# Mutating a helical minibinder against an AraC family regulator

The target is an AraC family transcriptional regulator from Paracoccaceae, possibly a single domain of it.

Target sequence: MEPEIETAPERRLVGFADAFTVETRHRIGELWQAFLKDAQHIRNRVPGALYGVSFSADGKGGFRYAVAVEVDPLPEQRPQRSCVVTLSAGKYAVLRRFAPIEELPRAFDEMFTEWLPGSGWCQREGAVFERYPDDPRNGPDGVAWEIWVPVQA

Starting binder, 91 residues: DDDDAIDIADLDDDDDDIDEAIELLSALAAADLPEPYYVIAAIMIFMLEQLRKARKKGKKDGPWRKRRRRILKLAQSFIDMLEEAEEEEEQ

Modelled complex:
């Protein structure tokens, strides 16, 4: 496992977000369904990726989750239910894979429990997110996916 | 008419097959799925939506058909995986 350090600008996403717990996380699929019905109405989309954003964990099993696409510039007219999610500018540890998606949870865990502690980097404030680029290789044998962790020296 | 097995890869119609696949995947994404699997469903739905938009704006050409087939095969692989997971849970 070999994340690379990248500096990224602020990115703004438009999507749907809600609050979840361990007990209600199965309902994240309903959020995806709602987003996809209205996604065609999101203007100024930066093509090429979907985002899954985890943030505001409360340490008691609660968290917020957003399903979104990047926009530039931020459109003034947006779907009624939508929200703006901001990905902070700065340094990220980025793990890129082309693999079965079932490997993502293990890679995510290993990034936090094995790589980050020995890396010389610390997690900074900001959302942790998964990015799913529209890769022509996507198919039955694998999907391109990325894990982005905001870091600082 | 299989209740538990759907062969998405045999869908060969235009927008009707895409619409049916989107509805099936949307229902599965709303189900009680483990975390990474609702993401797979969402990715497939998003790609199918892009195919539908491209069809409405233009042509049903060779590149479009090839991408449609790859995405439908991904959907079939996902459905097969869910059926396998259900069998293991019955242990």

Every structure and binding effect here is computed rather than measured.

The binder's second helix lies across a largely hydrophobic surface that includes target W32, L36, L50, I101 and Y132. Its third helix meets a target loop, D134 to D141, rich in acidic residues and prolines. Each design is compared with the parent sequence, the best one so far. Residues belong to the binder unless marked as the target's.

## Design 1: I40K and R70Q

Where I40K and R70Q are made, predicted affinity slips. In the parent, I40 rests against target I101, and R70 hydrogen-bonds to the backbone of target R137 and N138. The variant cannot be placed reliably, but a charge beside a hydrophobic residue and a shorter reach to the loop could both hurt.

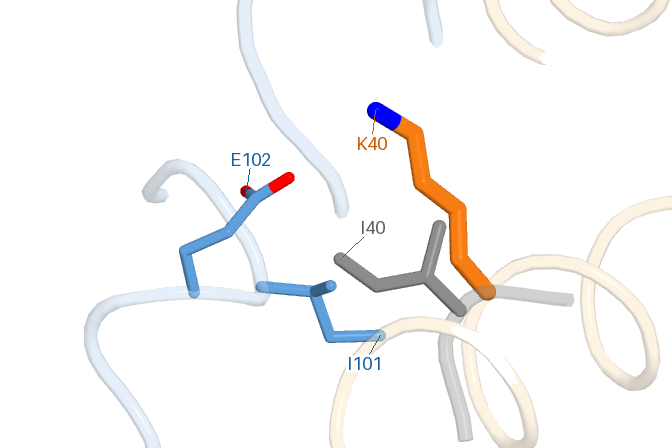
I40K near target I101 and E102, with the old side chain gray, the new one orange and target residues blue. Each close-up shows one of several predicted models, with close polar atoms joined by dashes; the discussion ignores those that don't recur across predictions.

## Design 2: A30R, E49K and R67F

This variant is predicted to bind the target worse. A30 and E49 only graze target Q33 and L36, respectively, whereas R67 forms a salt bridge with target D134. Phenylalanine cannot replace that pairing, a plausible cost, although the new binding geometry is uncertain.

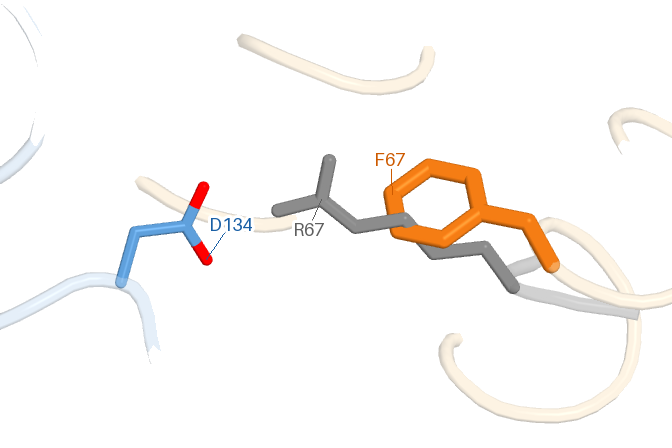
R67F beside target D134, with the variant overlaid on the parent's pose.

## Design 3: A30R, E35K and Y38K

These mutations probably leave the binder holding on less tightly. The parent's E35 pairs with target R25, and Y38 lies against target I28 and W32. No dependable pose emerges, but K35 could repel the arginine, and K38 lacks a ring for packing.

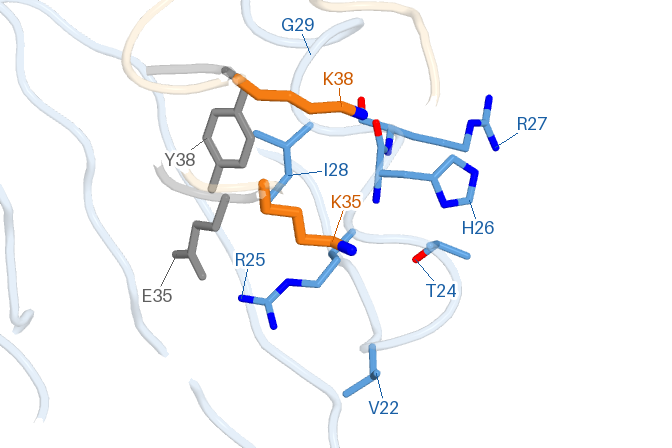
E35K and Y38K, overlaid on the parent's pose, near target R25, I28 and G29.

## Design 4: A31R, A42V and F46Y

Per the model, this combination probably lowers affinity. A31 has no stable contact to lose, but A42 meets target W32, and F46 sits among target L36, L50 and V69. Extra bulk and a hydroxyl may fit poorly there, though no trustworthy pose confirms it.

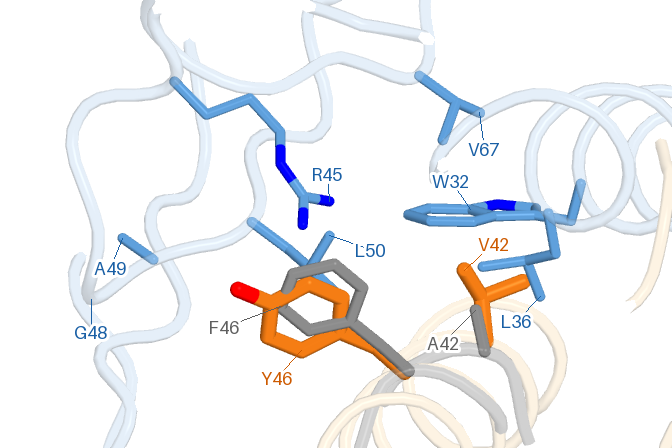
F46Y and A42V, overlaid on the parent's pose, near target W32, L36 and L50.

## Design 5: A30M and I40S

Swap in A30M and I40S, and the binder is predicted to end up weaker. Its placement is unresolved. Small, polar serine may give up the packing against target I101, while methionine adds bulk near target Q33.

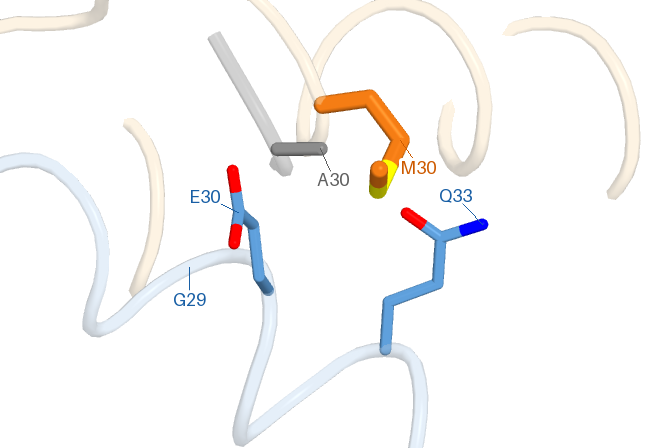
A30M beside target G29, E30 and Q33.

## Design 6: Y38R, I40V and K73P

This trio probably makes a worse binder. It alters the side chains facing target I28, W32 and I101. K73 only brushes target P140, but proline lacks a backbone NH and could disrupt the third helix. Without a reliable pose, the cause stays open.

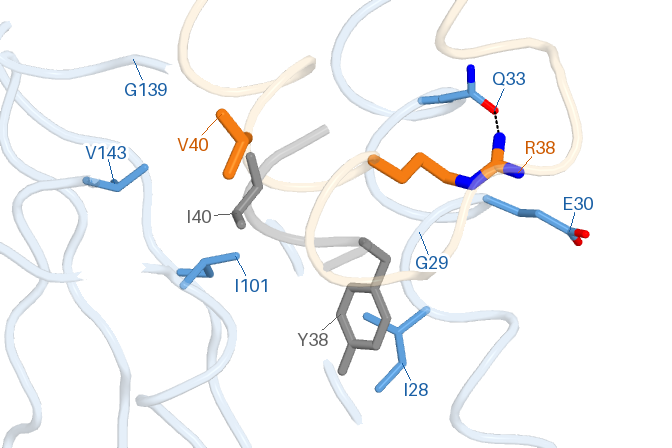
Y38R and I40V near target I28, Q33 and I101.

## Design 7: A29M, A30L and E49G

With these mutations, computed affinity falls. The original residues scarcely reach target G29, Q33 and L36, and the variant has no settled placement, so contacts do not explain the result. The starting sequence remains the parent.

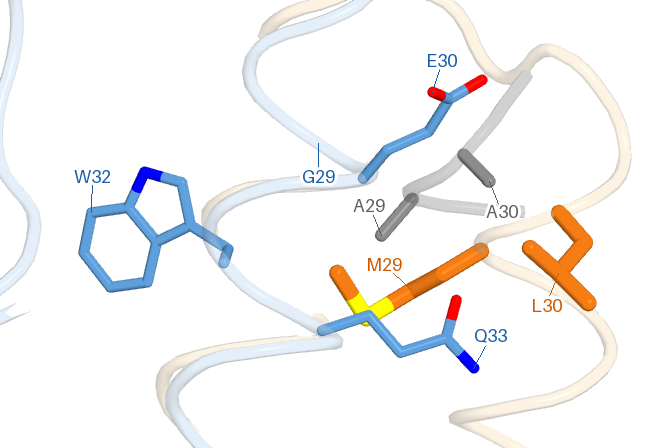
A29M and A30L near target G29, W32 and Q33.

## Design 8: F46M and L74N

The F46M, L74N variant is predicted to bind far better and becomes the parent sequence. Where F46 touches target L36, L50 and V69, M46 meets target A49, L50 and D134. Flexible methionine may suit this surface better than a rigid ring.

L74 simply leans on target G139, whereas N74 hydrogen-bonds to the backbone of target P136, R137 and N138. A small amide is a natural partner for exposed loop backbone. Elsewhere, I43 gains contact with target N138 and V143, and K53 no longer sits near the like-charged target R45. Neither mutation is tested alone, so they share the credit.

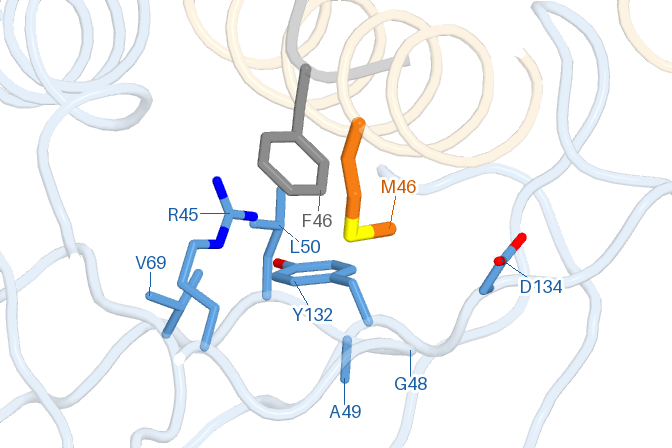
F46M among target A49, L50, V69 and D134.

## Design 9: E35T, S77K and M81E

These mutations probably tighten binding, and all three are carried forward. In the current parent, E35 only skims the target, while T35 packs against target G29 and hydrogen-bonds to its backbone. Positions 77 and 81 both keep contact with target P140. K77 adds a salt bridge to target D141, although E81 brings a like charge near that same aspartate, so the overall gain may hide a cost.

Y38 also gains a hydrogen bond to target Q33, while N74 loses its bond to target R137.

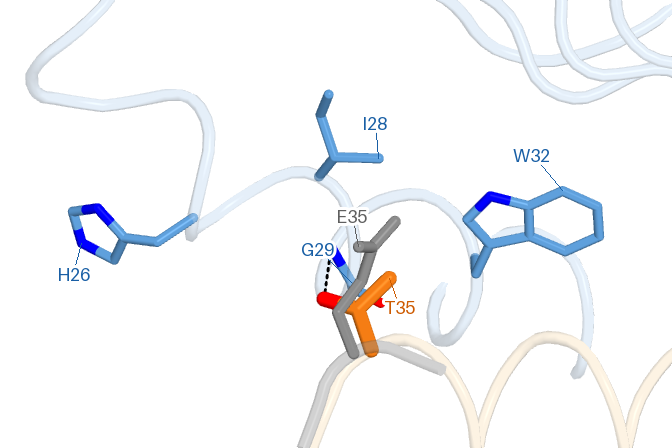
E35T beside target H26, I28, G29 and W32.

## Design 10: T35Y, A41W and I43Y

The model suggests that this set sharply lowers affinity. Y35 leaves target G29 for target P105 and E130, W41 spans target Q33 and L36, and Y43 hydrogen-bonds to target Y132 and D134. However, the binder shifts, and both A31 and Y38 lose hydrogen bonds to target Q33. The large rings may make their new contacts at the expense of overall fit.

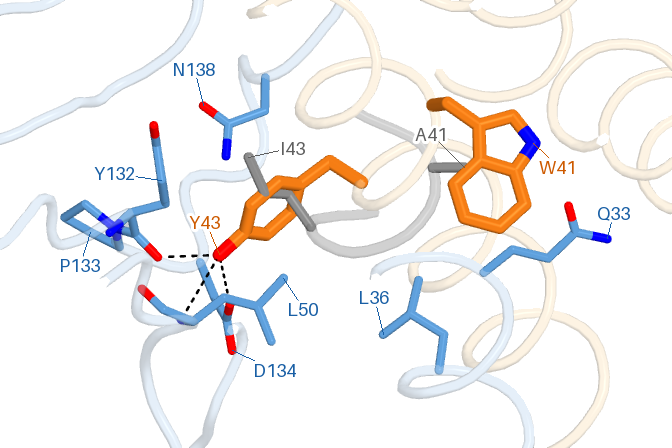
I43Y and A41W near target Q33, L36, Y132 and D134.

## Design 11: Y38Q, I40N and M44W

Introduce these three, and the predicted result is a much weaker binder. Q38 keeps target G29 but loses the tyrosine's contacts with target Q33 and L36, and N40 hardly reaches target I101. W44 adds contact with target G139, apparently too little to offset the lost packing.

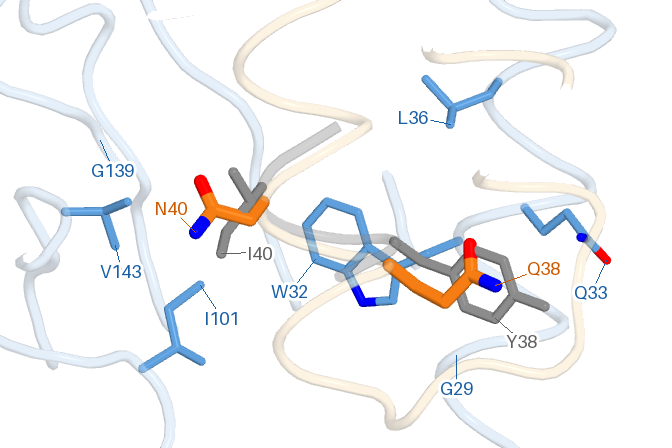
Y38Q and I40N near target G29, Q33, L36 and I101.

## Design 12: A31G, I40H and R67G

This is probably a far worse binder. G31 retains the backbone hydrogen bond to target Q33, and H40 keeps target I101 while adding a hydrogen bond to target G139. G67, however, loses the salt bridge to target D134. That loss and the flexibility of two glycines may outweigh the added contact.

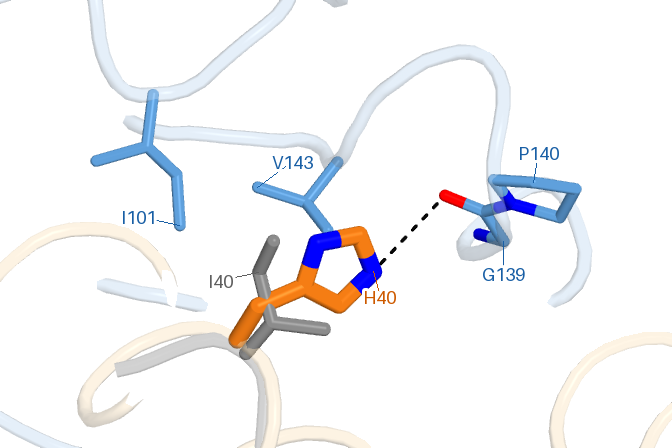
I40H among target I101, G139, P140 and V143.

## Design 13: Y38F, I40N and I43S

Where these mutations are made, modelled affinity drops steeply. F38 lacks the hydroxyl that bonds to target Q33, and N40 leaves target I101 for target G139 and V143. S43 trades packing against target Y132, N138 and V143 for a hydrogen bond to target N138. Polar contacts seem poor compensation for hydrophobic ones here.

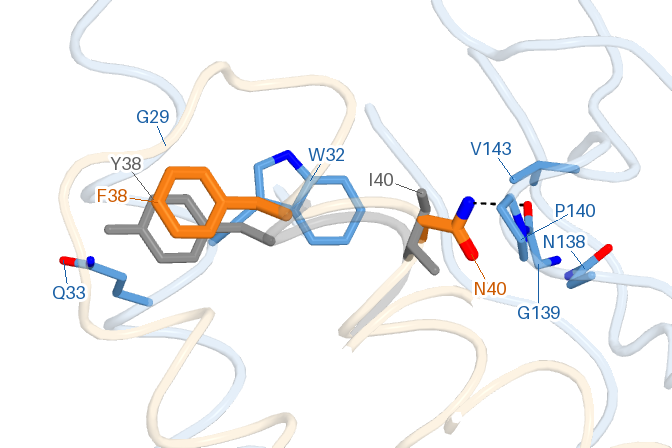
Y38F and I40N near target W32, Q33, G139 and V143.

## Design 14: A42P, R70L and K77S

This variant is expected to bind far worse. P42 keeps target W32 but loses target L36, and T35 and Y38 lose their hydrogen bonds to the target, perhaps because proline distorts the second helix. L70 still touches target P136, while S77 gives up the salt bridge to target D141.

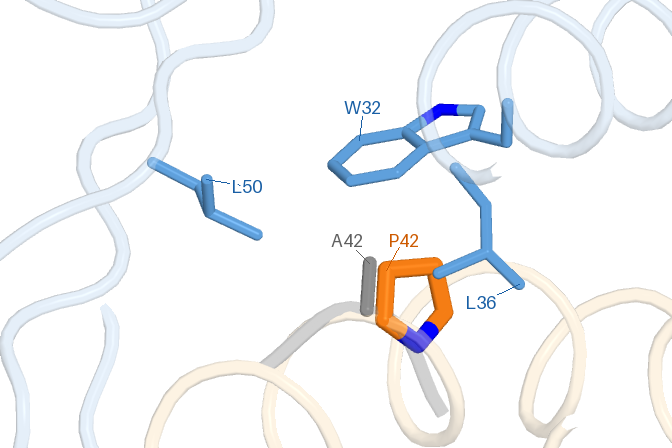
A42P beside target W32, L36 and L50.

## Design 15: I40K and R67E

This pair probably loosens binding. K40 still lies against target I101, but E67 makes no lasting contact. Replacing the positive partner of target D134 with a negative charge is a likely cost, though the lysine may contribute too.

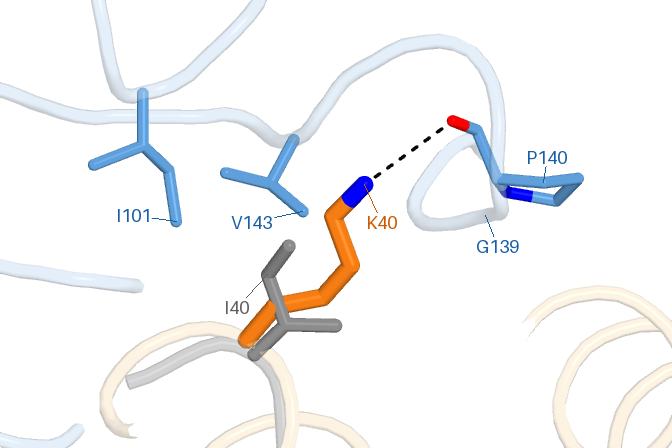
I40K among target I101, G139, P140 and V143.

## The resulting binder

Design 9 is the best overall. It carries E35T, F46M, L74N, S77K and M81E, has a confidently modelled interface, and is predicted to bind far better than the start.

Final sequence: DDDDAIDIADLDDDDDDIDEAIELLSALAAADLPTPYYVIAAIMIMMLEQLRKARKKGKKDGPWRKRRRRILKNAQKFIDELEEAEEEEEQ

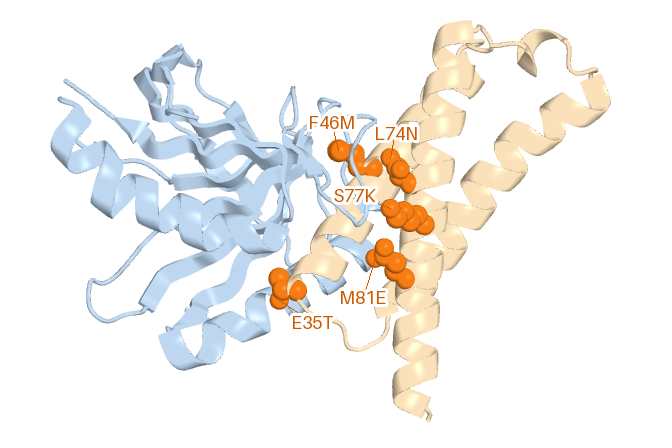
The final complex, with the target pale blue, the binder pale orange and side chains that differ from the start as orange spheres.

## What this target wants

Along the second helix, the predictions favor close, mostly hydrophobic packing: V39 and I40 against target I101, small A42 against target W32 and L36, I43 against target Y132 and V143, and flexible M46 beside target L50. T35 and Y38 add hydrogen bonds to target G29 and Q33.

Along the third helix, they favor polar partners for the target's loop: an amide at position 74 for its backbone, and positive charges at 67 and 77 for target D134 and D141.

The predictions argue against prolines within helices, several bulky rings added together, polar replacements at 40 and 43, and the loss of Y38 or R67. Because every design changes several residues, each single-position preference remains an inference.